Student: What surface does this minibinder cover? The target is a pentapeptide repeat-containing protein from Wenyingzhuangia, possibly just one domain of it.

Target: MEDYFDEVVFTHKDFLYKEFPKGEYEQCTFQNVDFLNANLTKCTFIDCDFVDCNFSNAKLRDVTFINANFSNCKMLGMHFNECNSFGFSMSFENCQLNDSSFYQVQLKGTKFVNSKLVSVDFSKADLTNAILSQCDLLNATFEQTLLVHTDFRTSVHYNINPEKNNIKGAKFSLSSVAGLLNVYKIAIDETS

Starting binder: MATNEELYDRVHEMLKNKLEPKDRLKFLFEFIEENKGVLDEELKEEIKEYIEFFKKRFKRRISK

Structure prediction before any mutation:
């Protein structure tokens, strides 16, 4: 049996003592909902907004996300690589995504805005035309990643080996472009 | 002519907007017709899967 919710606004009170209802959520808003340790396996979210939510340690196996938008969410250690690839699309603003995995995930045109991406695994992901605006990418992993036209101009602390990633047309700020040069073990004088 | 990458991107850009199922279906049917003969088999099958997916949602919405 599969529940269906359409244009519903959920708050923290809707899930206080109960297992999260398995089913489909279309054009729903989740405001200040605690998904800590929630089992979202095989749920479907279409055109949903998640605001001020905590997803840390939530189970995402076979979850379908079609146009899922996260704002001010805590999403530590998320395994987005386990999501259903069907229609996978999302955006993040003011989110904490540290230690999450986007291994082999399609992220074309995805927007990450003002978000913490510390130690995120982007290996083999497709970030073509993605925009990473004002993000902290300390220890984020880029290995065999498509970064074609990816916009890093306002992001910091990235370490991207240009010989192991496709950076054709990617955009960087002069102040942080040294993050492409760490593989060469060179000295860079920032006072010149 | 549009490349397979460009055609793929157009479908996925549609998915990034809030749209009613009927409007997504309209896009997908028109997209197949406009690009008949140039869609590779993989993308064509993906589009068919989206059509079936959104048909189910459309039927559910009109039955409310």
């Amino acid at each position: 049996m599969e529940d269906y919710f359409d244009e519903v606004v959920f708050t923290h009170k809707d899930f206080l003592y109960k297992e999260f209802p398995k089913g489909e959520y279309e054009q729903c808003t989740f405001q200040n909902v605690d998904f800590l340790n929630a089992n979202l396996t095989k749920c479907t979210f279409i055109d949903c907004d998640f605001v001020d939510c905590n997803f840390s340690n939530a189970k995402l196996r076979d979850v379908t996300f079609i146009n899922a938008n996260f704002s001010n969410c805590k999403m530590l250690g998320m395994h987005f690589n386990e999501c259903n690839s069907f229609g996978f699309s999302m955006s993040f603003e003011n989110c904490q995504l540290n230690d999450s995995s986007f291994y082999q995930v399609q992220l074309k045109g995805t927007k990450f805005v003002n978000s913490k991406l510390v130690s995120v695994d982007f290996s083999k992901a497709d970030l073509t035309n993605a925009i990473l605006s004002q993000c902290d990418l300390l220890n984020a992993t880029f290995e065999q990643t498509l970064l074609v036209h990816t916009d890093f101009r306002t992001s910091v602390h990235y370490n991207i080996n240009p010989e192991k990633n496709n950076i054709k047309g990617a955009k960087f700020s002069l102040s942080s472009v040294a993050g492409l040069l760490n593989v060469y073990k060179i000295a860079i004088d920032e006072t010149s | 002519m549009a490349t397979n990458e460009e055609l793929y991107d157009r479908v996925h850009e549609m998915l990034k907007n809030k749209l009613e199922p009927k409007d997504r279906l309209k896009f997908l049917f028109e997209f197949i017709e406009e690009n008949k003969g140039v869609l590779d088999e993989e993308l064509k099958e993906e589009i068919k899967e989206y059509i079936e997916f959104f048909k189910k949602r459309f039927k559910r919405r009109i039955s409310k």

Tutor: It spans several target strands and loops, from an acidic patch around Asp6, Glu24 and Glu26, across hydrophobic Ile46, Ile66 and Phe86, to the loop bearing Lys108. Every structure and binding outcome here is computed, and none is measured.

Student: How does a candidate with binder mutations p.Glu5Asp, p.Leu15Ile and p.Lys16Ser fare?

Tutor: It is predicted to be neutral, so the start remains the running best. In the first helix, Asp5 loses the salt bridge to target Lys108, Ile15 only grazes target Ile66, and Ser16 gives up hydrogen bonds to the target backbone. The contacts don't explain why this costs so little.

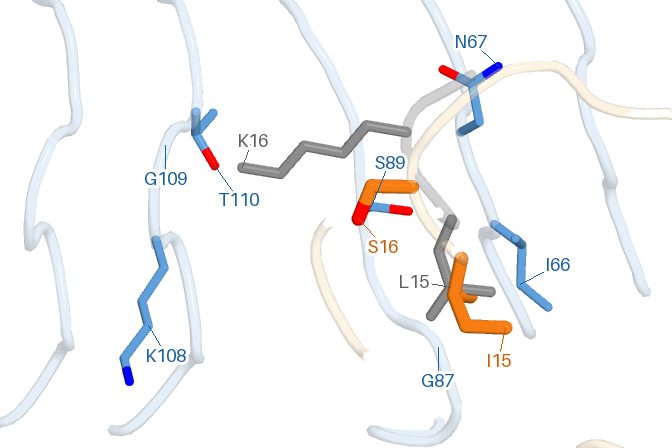
Binder p.Lys16Ser and p.Leu15Ile near target Ile66 and Lys108, with old side chains gray, new ones orange and target residues blue. The close-ups each come from a single predicted structure, whose polar contacts are dashed; the description keeps to bonds found in a majority of the models.

Student: What about p.Asn17Ser with p.Phe54Met?

Tutor: That brings a large predicted loss, with no reliable placement of the binder. Loop residue Asn17 and third-helix Phe54 hardly reach the target beforehand, so their contacts offer no explanation.

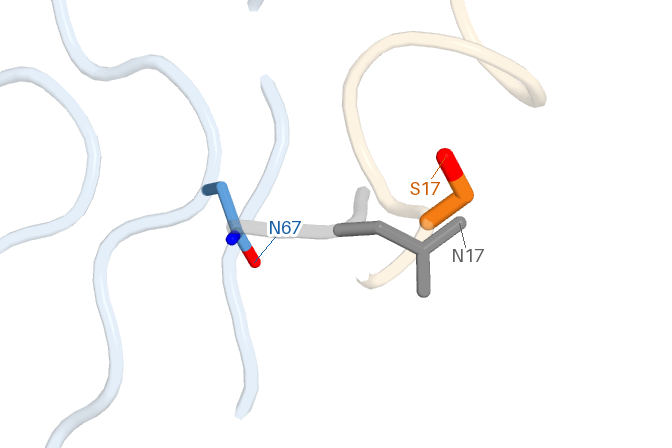
Binder p.Asn17Ser beside target Asn67.

Student: And p.Leu19Arg with p.Arg57Asp?

Tutor: Predicted binding is reduced. Arg19, in the binder's loop, gains hydrogen bonds and a salt bridge to target Asp49. However, third-helix position 57 loses its bridge to target Glu24 and its contact with Ile46, and puts a negative charge near target Glu26. Repulsion may outweigh the gains.

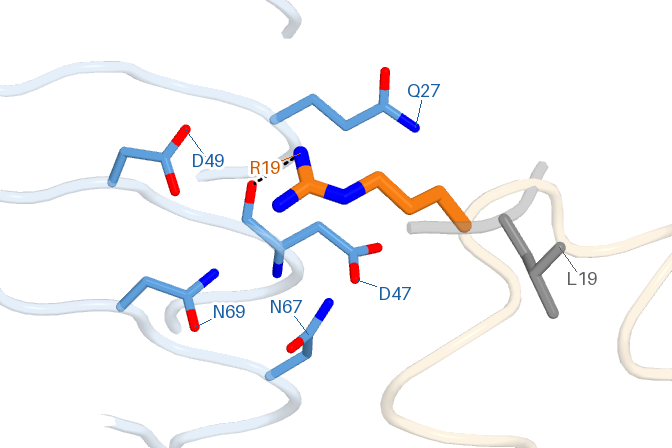
Binder p.Leu19Arg near target Gln27, Asp47 and Asp49.

Student: Suppose those positions take p.Leu19Met and p.Arg57Met.

Tutor: The predicted effect is positive, making this the running best. Where Leu19 made little contact, Met19 forms backbone hydrogen bonds with target Gln27 and Asp47. Met57 trades the salt bridge for a fit against target Tyr4, Glu24 and Ile46. A flexible nonpolar chain plausibly suits that spot, though either mutation could be responsible.

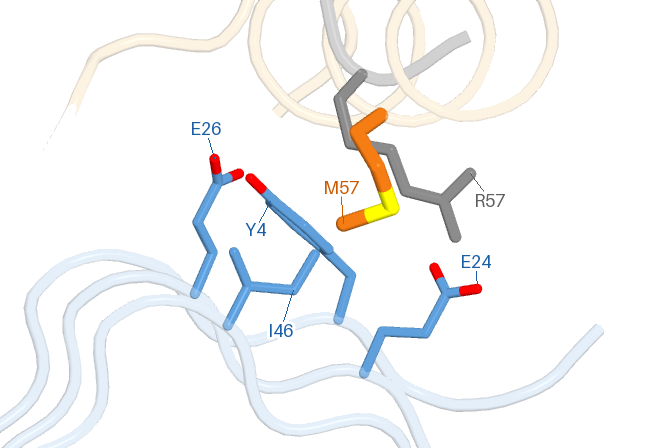
Binder p.Arg57Met among target Tyr4, Glu24, Glu26 and Ile46.

Student: What do p.Glu49Phe and p.Lys64Ile do?

Tutor: They make a much poorer predicted binder. Position 49 in the third helix still just brushes target Phe86, and terminal residue 64 still rests on target Tyr4. Both mutations replace a charge with a hydrophobic group, but the contacts leave the drop unexplained.

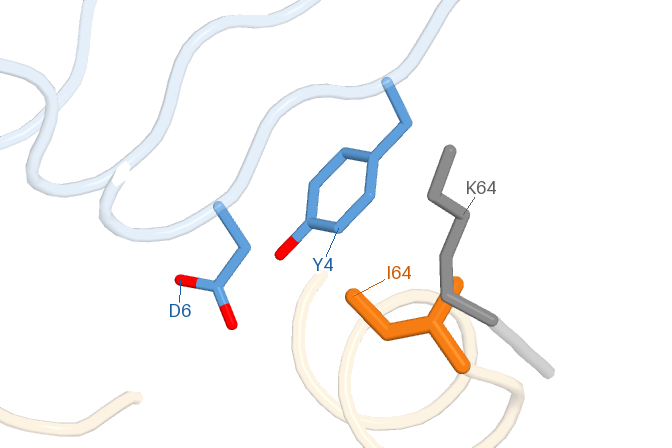
Binder p.Lys64Ile beside target Tyr4 and Asp6.

Student: How about p.Glu20Arg, p.Phe54Lys and p.Arg61His?

Tutor: Together they are predicted to be strongly deleterious, and the binder's position becomes uncertain. Histidine is a weak substitute for Arg61, which pairs with target Asp6 and Glu7. Both candidates replacing binder Phe54 lose a dependable pose, so it may support the fold, but neither isolates it.

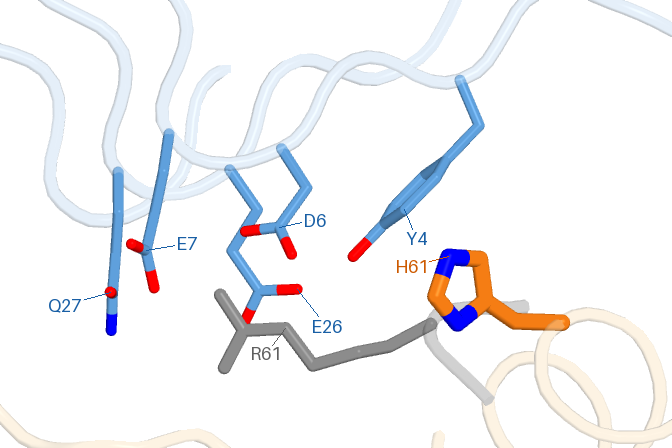
Binder p.Arg61His, laid onto the earlier design's pose, near target Asp6 and Glu7.

Student: What happens with p.Leu15Val and p.Lys16Asn?

Tutor: The predicted effect is negative. Asn16 keeps a hydrogen bond to the backbone of target Lys108 and adds one to Ser89, but the shorter Val15 leaves target Ile66 for Gly87. Lost hydrophobic contact might matter, although the first candidate tolerates a similar loss.

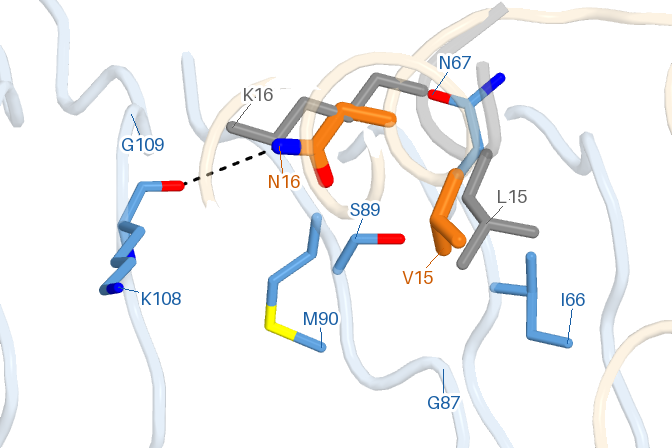
Binder p.Lys16Asn and p.Leu15Val near target Ile66, Gly87, Ser89 and Lys108.

Student: And p.Lys18Phe with p.Phe53Ile?

Tutor: Predicted binding is greatly reduced. Phe18 in the loop cannot keep lysine's salt bridge to target Asp49, and neighboring Met19 loses its backbone hydrogen bonds. In the third helix, Ile53 reaches only target Phe86, whereas the ring also covers Ile46 and Ile66. That hydrophobic patch probably needs the larger side chain.

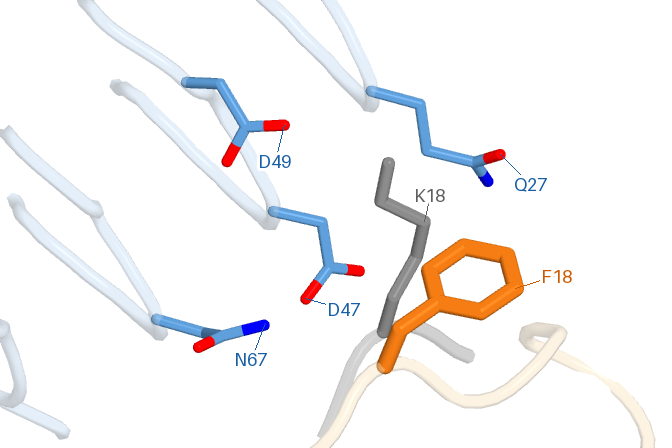
Binder p.Lys18Phe near target Gln27, Asp47 and Asp49.

Student: What of p.Lys16Met, p.Glu49Asp and p.Arg61Lys?

Tutor: These give a predicted gain and become the running best. Met16 exchanges a hydrogen bond for contact with target Gly109, while binder His12 now engages target Lys108. Lys61 retains the salt bridge to target Asp6, and Asp49 of the binder stays peripheral. A closer fit of the first helix may help, but the credit cannot be divided.

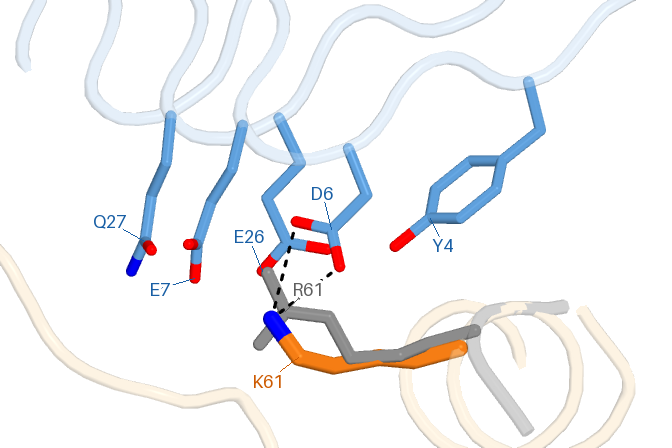
Binder p.Arg61Lys near target Tyr4, Asp6 and Glu7.

Student: How do p.Leu15Ile and p.Met16Leu compare with that?

Tutor: They are predicted to be deleterious. Ile15 merely skims target Ile66 and Gly87, where leucine sits firmly. Leu16 leaves target Gly109 and makes a backbone hydrogen bond with Asn67, and binder His12 loosens against target Lys108. The altered branching may unsettle the helix's fit.

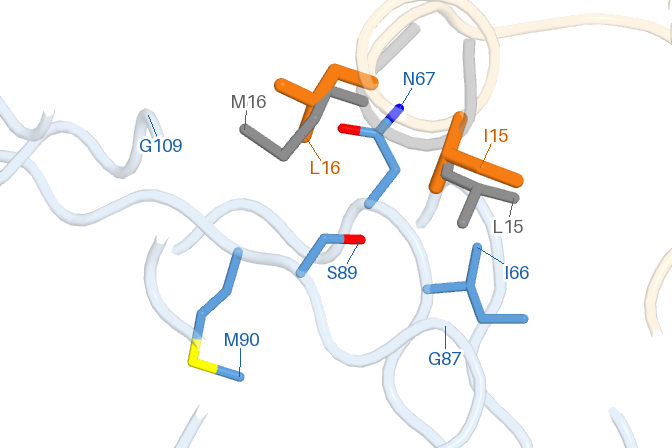
Binder p.Leu15Ile and p.Met16Leu near target Ile66, Asn67, Gly87 and Gly109.

Student: What about p.His12Arg and p.Lys18Arg?

Tutor: Predicted binding is improved, and this is now the running best. Arg12 keeps histidine's contacts with target Lys108, adds a hydrogen bond to the Phe88 backbone and lies against Gln106. Its long reach and hydrogen-bond donors seem suited to exposed backbone carbonyls. Arg18 loses the bridge to target Asp49 but contacts Gln27 as well as Asp47, and may also contribute.

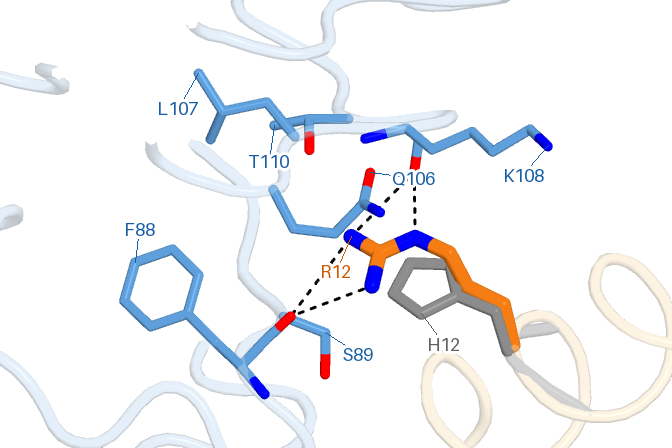
Binder p.His12Arg near target Phe88, Gln106 and Lys108.

Student: And p.Met19Asn with p.Tyr50Ile?

Tutor: The predicted effect is strongly negative. Asn19 keeps the backbone hydrogen bond with target Asp47 and adds one with Gln27. In the third helix, Ile50 still meets target Phe86 but no longer covers Gly87. Losing a flat ring over that glycine is a plausible cause.

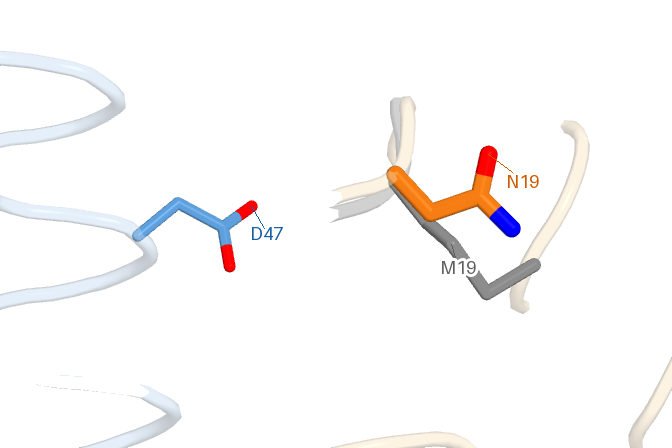
Binder p.Met19Asn beside target Asp47.

Student: What follows from p.Tyr50Pro, p.Lys56Asp and p.Lys64Gln?

Tutor: A large predicted loss, without a trustworthy bound arrangement. Proline removes the ring that covers target Phe86 and Gly87 and could distort the helix. Asp56 also puts an acid where lysine pairs with target Glu24, and the terminal charge near target Tyr4 goes too.

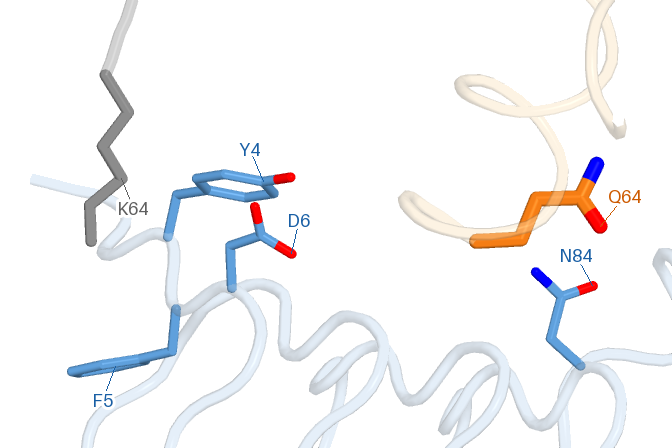
Binder p.Lys64Gln, laid onto the earlier design's pose, near target Tyr4 and Asp6.

Student: How about p.Met57Gln and p.Arg60Asp?

Tutor: This candidate is a poorer predicted binder. Gln57 hydrogen-bonds to target Glu26 and keeps Ile46, but leaves Tyr4 and Glu24. One helical turn along, Asp60 gives up arginine's salt bridge to target Glu24 and hydrogen bond to the Glu2 backbone. It probably repels Glu24 instead.

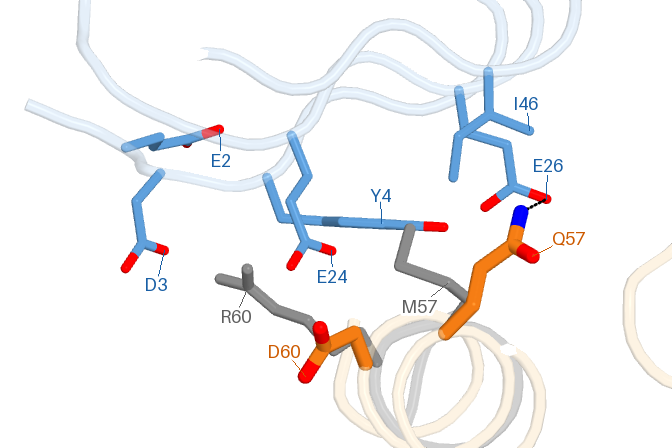
Binder p.Met57Gln and p.Arg60Asp near target Glu2, Tyr4, Glu24, Glu26 and Ile46.

Student: What do p.Arg12Lys, p.Met16Gln and p.Lys64Glu bring?

Tutor: A predicted loss. Lys12 holds no steady contact, suggesting that charge alone cannot replace arginine's hydrogen bonding. Gln16 swaps contact with target Gly109 for a hydrogen bond to the Lys108 backbone, and Glu64 brings a like charge near target Asp6.

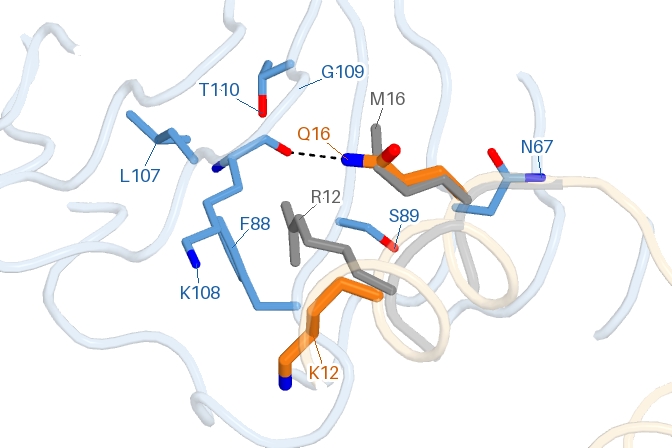
Binder p.Arg12Lys and p.Met16Gln near target Phe88, Lys108 and Gly109.

Student: And p.Glu20Lys, p.Phe53Tyr and p.Arg60Asn?

Tutor: Predicted binding is reduced. Lys20 in the loop replaces a like-charge encounter with salt bridges to target Asp6 and Glu7. But Tyr53 loses target Ile66, and the short Asn60 scarcely reaches target Glu24. Those losses may mask a useful charge reversal.

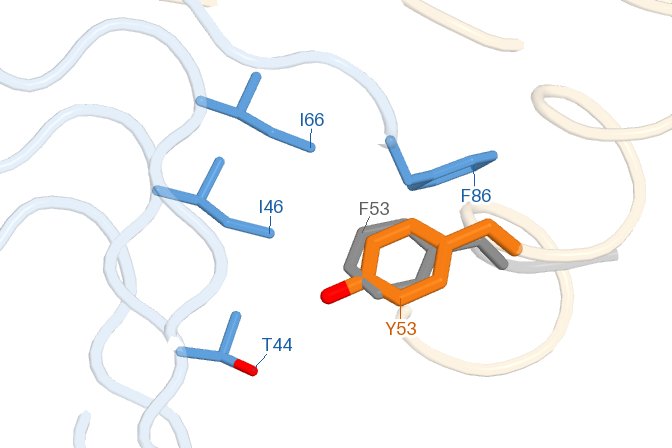
Binder p.Phe53Tyr near target Ile46, Ile66 and Phe86.

Student: What about p.Lys56Leu with p.Lys64Pro?

Tutor: The pair is predicted to be deleterious. Leu56 cannot bridge to target Glu24, and Pro64 lets go of target Tyr4. Neither makes a lasting new contact, and less positive charge presumably suits this acidic region poorly.

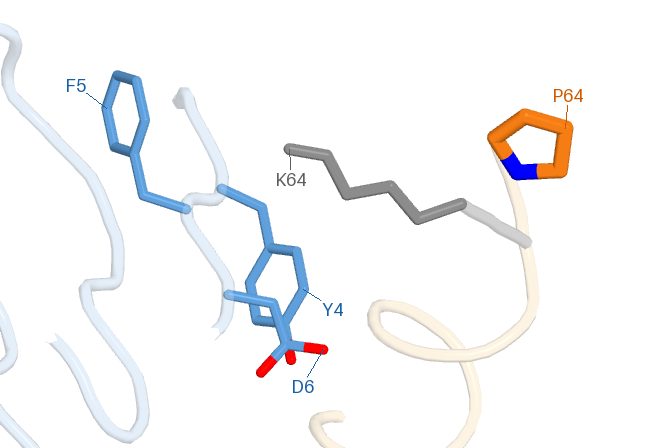
Binder p.Lys64Pro near target Tyr4 and Asp6.

Student: Which design comes out best overall?

Tutor: The one carrying p.His12Arg, p.Lys16Met, p.Lys18Arg, p.Leu19Met, p.Glu49Asp, p.Arg57Met and p.Arg61Lys. It is a far better predicted binder than the start, with a confidently modelled interface.

Final binder: MATNEELYDRVREMLMNRMEPKDRLKFLFEFIEENKGVLDEELKEEIKDYIEFFKKMFKRKISK

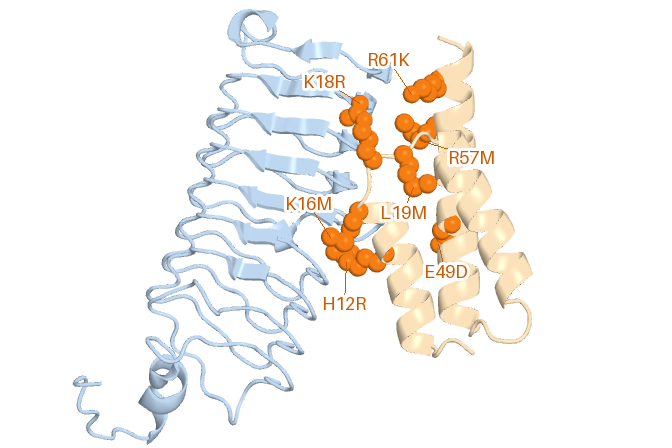
The final complex, with the target pale blue, the binder pale orange and side chains that differ from the start as orange spheres.

Student: So what does this target want from a binder?

Tutor: The predictions favor aromatic rings at the center: binder Phe53 over target Ile46, Ile66 and Phe86, and Tyr50 over Phe86 and Gly87. Binder Met57 extends that contact toward target Tyr4, while long, positive side chains at binder positions 56, 60, 61 and 64 face the acidic end. At the other end they favor binder Arg12 and Met16 against the target's Lys108 loop, with Arg18 and Met19 beside target Asp47.

They disfavor acids facing the acidic patch, smaller side chains in place of the central rings, proline within the third helix and replacement of binder Phe54. Because mutations always come in groups here, each single-position preference remains an inference.